A glutamate on a helix of the cyclic-phosphate processing Receiver domain-containing protein sat at the heart of the site studied here, with an aspartate beside it and small or hydrophobic side chains further along the helix. The binder was a nanobody (VHH). All structures and binding effects described here were predicted by computation, and none was measured.

Target sequence: MKIYLDDERQTPPGWIRTYWPDEVIALLEAGGVEQISLDHDLGDDARGTGYDVILWIEEAVALQGFCPPQIHIHSANASAVEKMRAGVQAINRLARDNGCRQPTDNRGH

Starting nanobody: EVQLVESGGGVVQPGGSLRLSCAASGFTFSGSVMYWYRQAAGIERELIASIYEDGSTSYVDSVKGRFTISRDNSENTMYLQMNSLRAEDTGLYYCAALLYYSSNPRRATIYWGQGTLVTVSS

Numbering runs sequentially along each chain, without an antibody scheme. Initially, the nanobody's Tyr35, Tyr52 and Leu98 gathered around that glutamate, target Glu23. Each design was built on and compared with the template, meaning the best sequence so far.

## Design 1: Y59V

Y59V in CDR2 was inferior by the score. Tyr59 had only grazed target Trp15 and Ile16, but valine kept no steady contact, and neighbouring Ser58 lost its hydrogen bond to the target's Arg17 backbone. The aromatic ring may have helped position this segment.

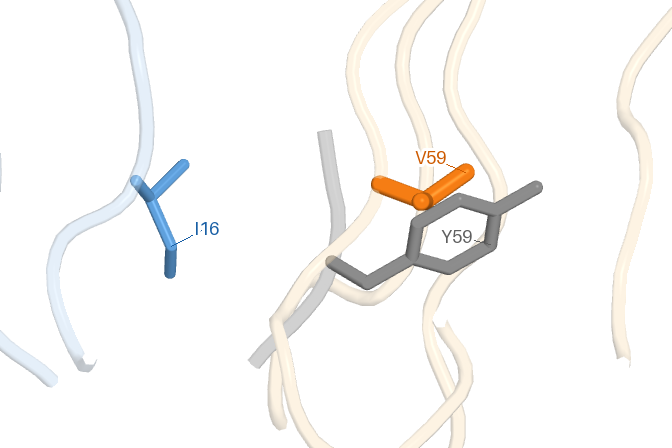
Y59V beside target Ile16, with the old side chain in gray, the new one in orange and the target in blue. Here and below, any dashes link polar atoms that lie close in one sampled model; the text counts only contacts that most of the models share.

## Design 2: L98E

L98E in CDR3 was expected to reduce affinity sharply. Leucine had rested against target Glu23, and the variant could not be placed reliably. A negative charge so near target Asp22 and Glu23 was probably repelled.

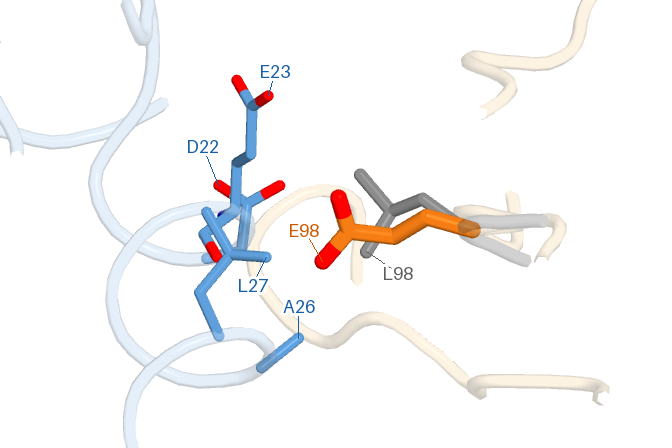
L98E overlaid on the template's pose, with target Asp22, Glu23, Ala26 and Leu27.

## Design 3: A108L

The CDR3 substitution A108L scored far below the template. Alanine had lightly touched target Asp22, Ala26 and Glu29, whereas leucine left the binding geometry uncertain. There may have been too little room for a branched side chain.

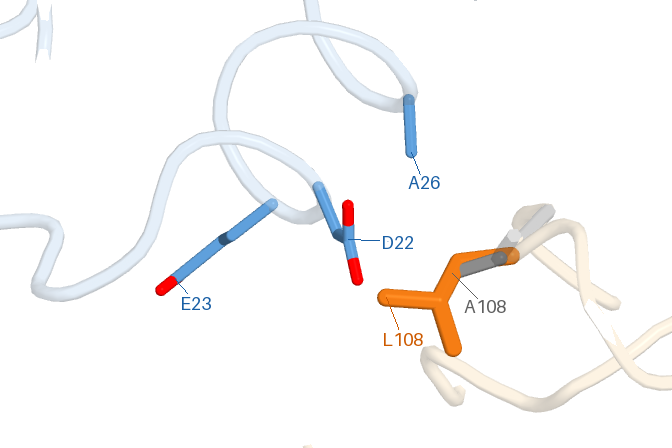
A108L with target Asp22, Glu23 and Ala26.

## Design 4: S58H

With S58H in CDR2, predicted affinity fell. Serine had hydrogen-bonded to the backbone of target Arg17, and no dependable pose emerged with histidine. Its ring perhaps fitted poorly against that strand.

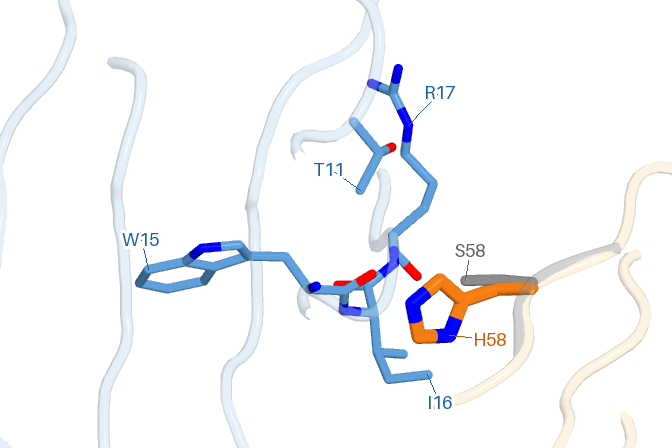
S58H overlaid on the template's pose, near target Trp15, Ile16 and Arg17.

## Design 5: A108M

A108M was markedly inferior by the score. Alanine's light contact with the target helix gave way to an unresolved binding mode. Methionine is flexible and unbranched, so size seemed a likelier problem than branching.

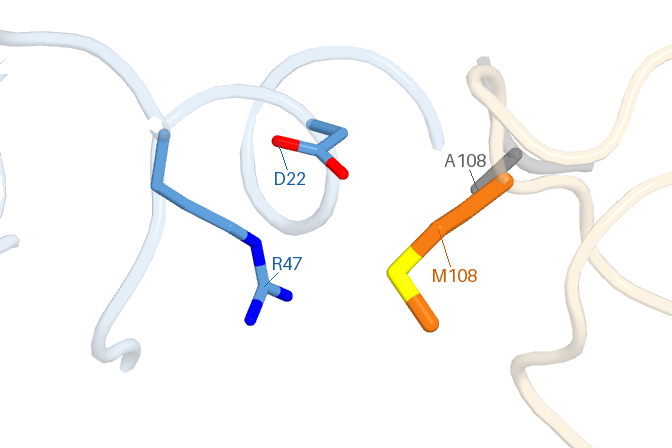
A108M with target Asp22 and Arg47.

## Design 6: L99I/T109S

The CDR3 pair L99I/T109S left the score essentially unchanged and was not kept. Position 99 made no lasting target contact with either side chain, while position 109 still skimmed target Ala26. Elsewhere, binder Ile110 gained contact with target Ala30, and binder Tyr35 lost its packing against Leu27.

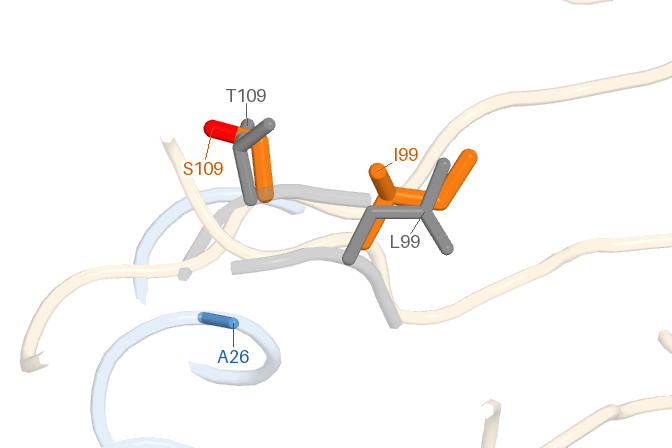
L99I/T109S with target Ala26.

## Design 7: T109S

Alone, T109S also scored about level, so the template stayed. Serine brushed target Ala26, as threonine had, along with Glu29, and binder Ile110 again reached Ala30. Threonine's methyl group apparently contributed little.

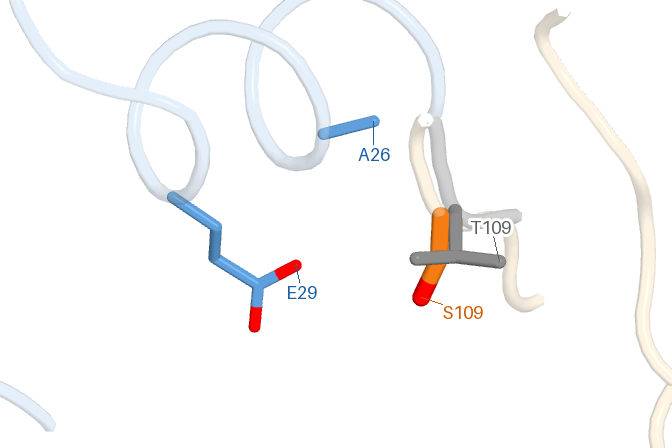
T109S near target Ala26 and Glu29.

## Design 8: A108F

A large loss of affinity was predicted for A108F. Like leucine and methionine, phenylalanine yielded no trustworthy pose. Together, these results suggested that alanine's light contacts reflected a tight space against the helix.

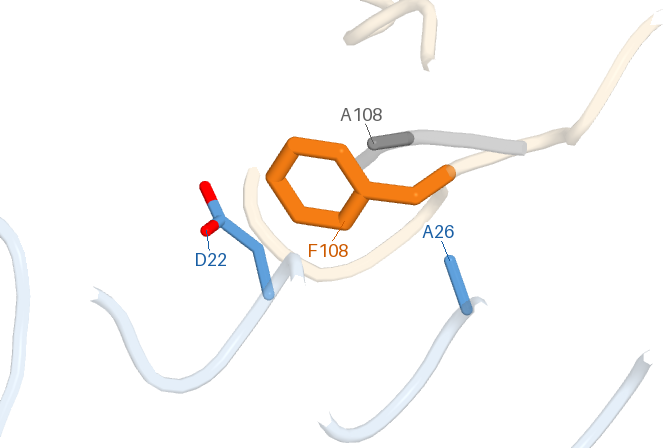
A108F with target Asp22 and Ala26.

## Design 9: Y35N/S58V

Y35N/S58V, spanning CDR1 and CDR2, was far inferior by the score. Tyr35 had hydrogen-bonded to target Glu23 and leaned on Leu27, while Ser58 had bonded to the Arg17 backbone. The variant could not be positioned with confidence. Losing the ring, the serine hydroxyl or both could have been responsible.

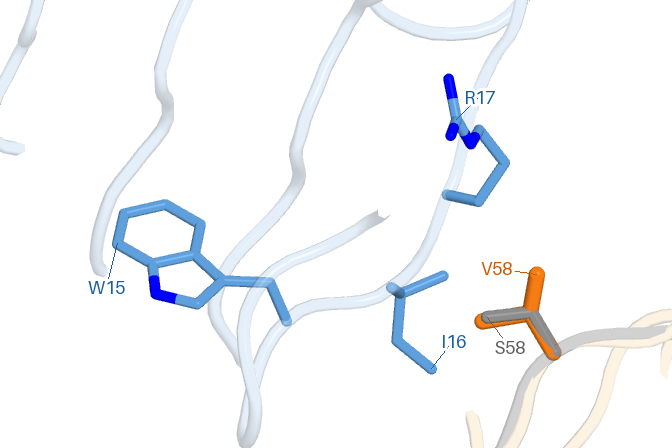
S58V overlaid on the template's pose, with target Trp15, Ile16 and Arg17.

## Design 10: Y35F/Y52W

Y35F/Y52W was expected to reduce affinity. Phe35 still met target Leu27, and Trp52 in CDR2 lay against Thr18, Tyr19 and Glu23. However, the tyrosines' hydrogen bonds to Glu23 disappeared, as did the bond from position 52 to the Arg17 backbone. The cost of those losses could not be separated from that of tryptophan's bulk.

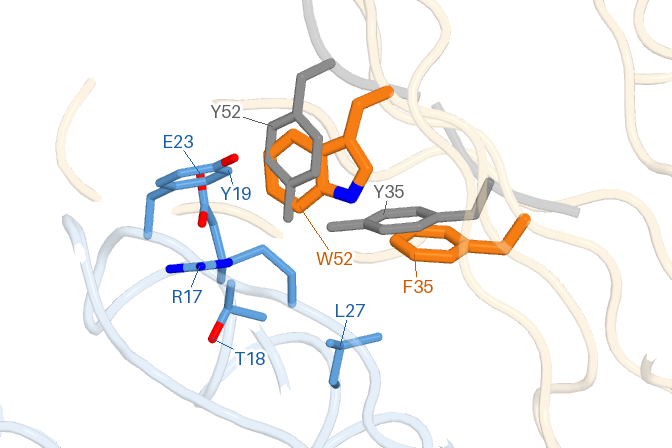
Y35F/Y52W with target Arg17, Thr18, Tyr19, Glu23 and Leu27.

## Design 11: I110T

The score dropped steeply with I110T in CDR3. Isoleucine had covered target Ala26, and threonine gave no reliable pose. A smaller, more polar side chain probably suited this nonpolar patch poorly.

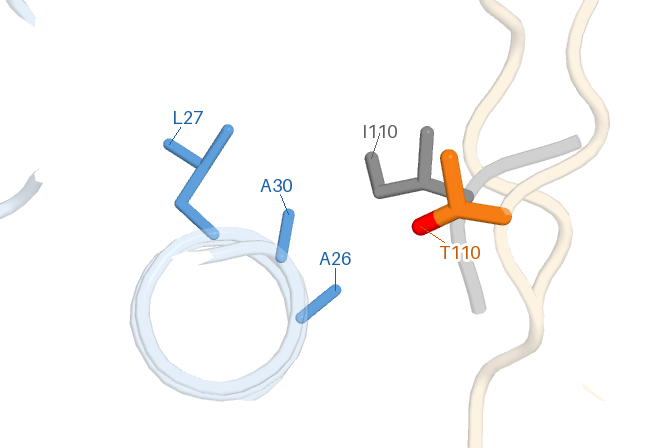
I110T overlaid on the template's pose, with target Ala26, Leu27 and Ala30.

## Design 12: R106V

R106V in CDR3 lowered predicted affinity. Arginine had hydrogen-bonded to the backbone of target Ala46, whereas valine only grazed Asp22 and Arg47. Its short side chain offers no hydrogen-bond donor, which may explain the decline.

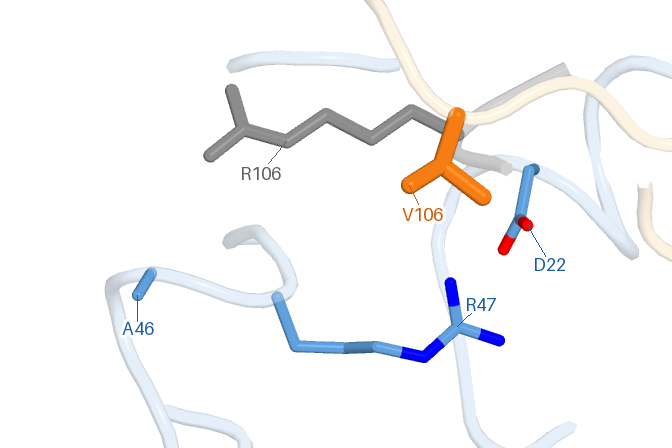
R106V near target Asp22, Ala46 and Arg47.

## Design 13: Y52F

Y52F was superior by the score and became the template. Phenylalanine stayed against target Tyr19 but gave up packing with Glu23 and the hydrogen bonds to Glu23 and the Arg17 backbone. These contacts did not explain the gain, although burying a hydroxyl can cost more than its hydrogen bonds repay.

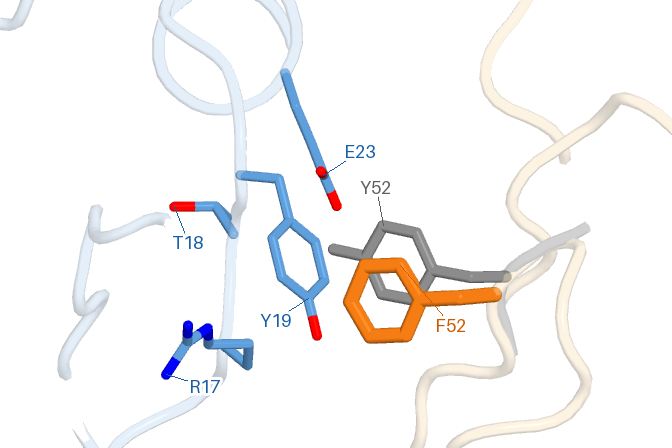
Y52F with target Arg17, Thr18, Tyr19 and Glu23.

## Design 14: S58D/Y100R

S58D/Y100R was expected to enhance affinity greatly, and both substitutions were carried forward. In CDR3, Tyr100 had touched target Asp22 and hydrogen-bonded to Arg47. Arg100 formed salt bridges with Asp22 and Glu23, despite lying near the positive Arg47. Asp58 preserved serine's bond to the target's Arg17 backbone and added packing against that residue.

Binder Val33 and Phe52 also settled against Glu23, although binder Glu53 brought a like charge near it and Tyr35 lost its hydrogen bond there. Framework contacts with target Gly14 and Ile16, made by Asp61 and Val60, went too. Charge pairing was a plausible source of the gain, but this design isolated neither substitution.

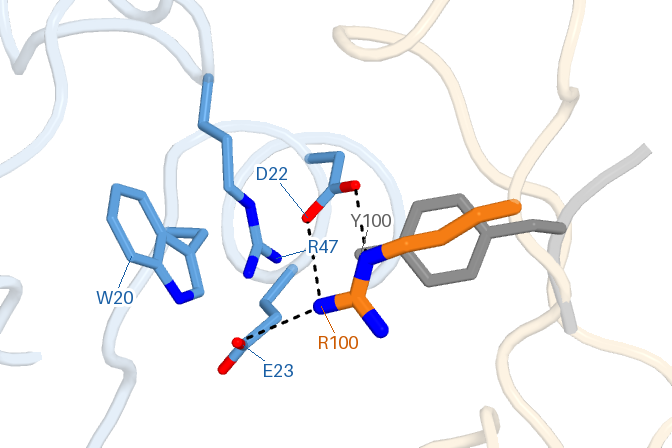
Y100R with target Trp20, Asp22, Glu23 and Arg47.

## Design 15: R106N

R106N scored below the new template. Arginine, by then bonded to the backbone of target Asp45, gave way to an asparagine that hydrogen-bonded and packed with Arg47. The pose shifted, bringing framework Glu44 to target Gly31 and Gly32 while binder Val33 and Phe52 lost their packing with Glu23. The new contacts apparently did not make up for the old.

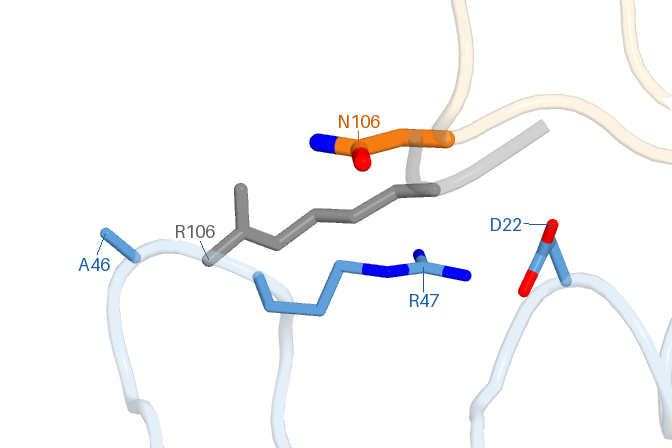
R106N with target Asp22, Ala46 and Arg47, the earlier binder overlaid on the new pose.

## Design 16: Y35W

Predicted affinity rose with Y35W, which joined the template. Tyr35 had retained only glancing contact with target Glu23 and Leu27, while tryptophan packed against Ala26 and Leu27. Binder Arg106 gained contact with target Ile25 and Trp56, and Trp112 with Ala30, although Phe52 lost packing with Arg17 and Ile110 with Leu27. The larger ring probably covered the helix's hydrophobic face more fully.

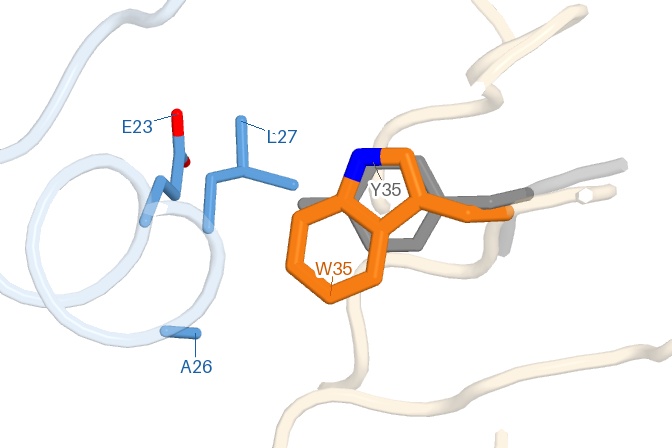
Y35W with target Glu23, Ala26 and Leu27.

## Design 17: R100Y

The reversion R100Y was inferior by the score. Tyrosine touched and hydrogen-bonded to target Asp22, but the salt bridges to Asp22 and Glu23 vanished. Binder Trp35 also lost packing with target Ala26, and Pro105 with Pro21 and Asp52. This supported a contribution from Arg100 itself, probably through charge, without settling what Asp58 added.

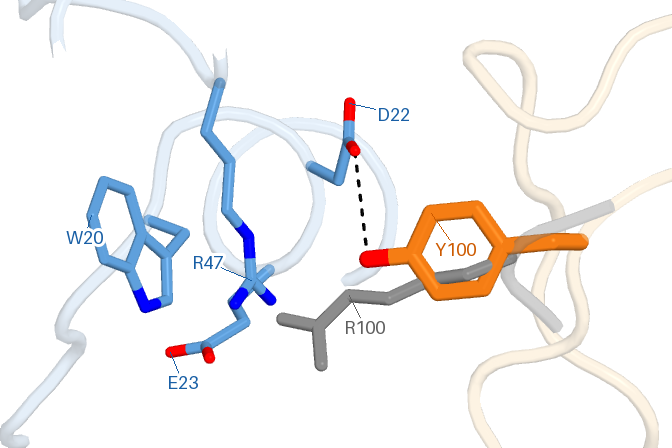
R100Y with target Trp20, Asp22, Glu23 and Arg47.

## What the predictions favored

The best overall was design 16, carrying Y35W/Y52F/S58D/Y100R. It was far superior to the starting nanobody by the score, and its interface was predicted with confidence.

Final sequence: EVQLVESGGGVVQPGGSLRLSCAASGFTFSGSVMWWYRQAAGIERELIASIFEDGSTDYVDSVKGRFTISRDNSENTMYLQMNSLRAEDTGLYYCAALLRYSSNPRRATIYWGQGTLVTVSS

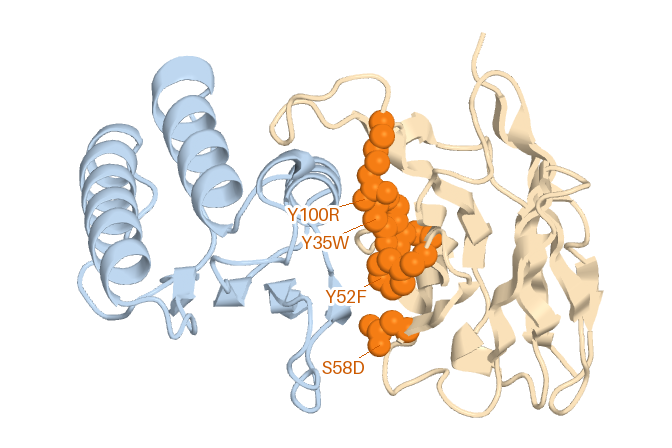
The final complex, with the target in pale blue, the binder in pale orange and the substituted side chains as orange spheres.

The predictions favored positive charge facing the target's acidic residues: binder Arg100 paired with Asp22 and Glu23, and Arg106 paired with Asp52 while lying against Ile25, Leu55 and Trp56. They also favored hydrophobic cover, with binder Trp35, Tyr37 and Trp112 over the patch formed by target Ala26, Leu27 and Ala30, Phe52 against Tyr19, and Leu47 against Met1 and Ile16. At binder position 58, a small polar side chain, serine or aspartate, held the target's Arg17 backbone.

Within the binder, the models argued for keeping Tyr59, Leu98, Ala108 and Ile110, while positions 99 and 109 tolerated conservative substitutions. The changes to avoid were a negative charge at 98, bulk at 108, histidine at 58, a short side chain at 106 and a small polar one at 110.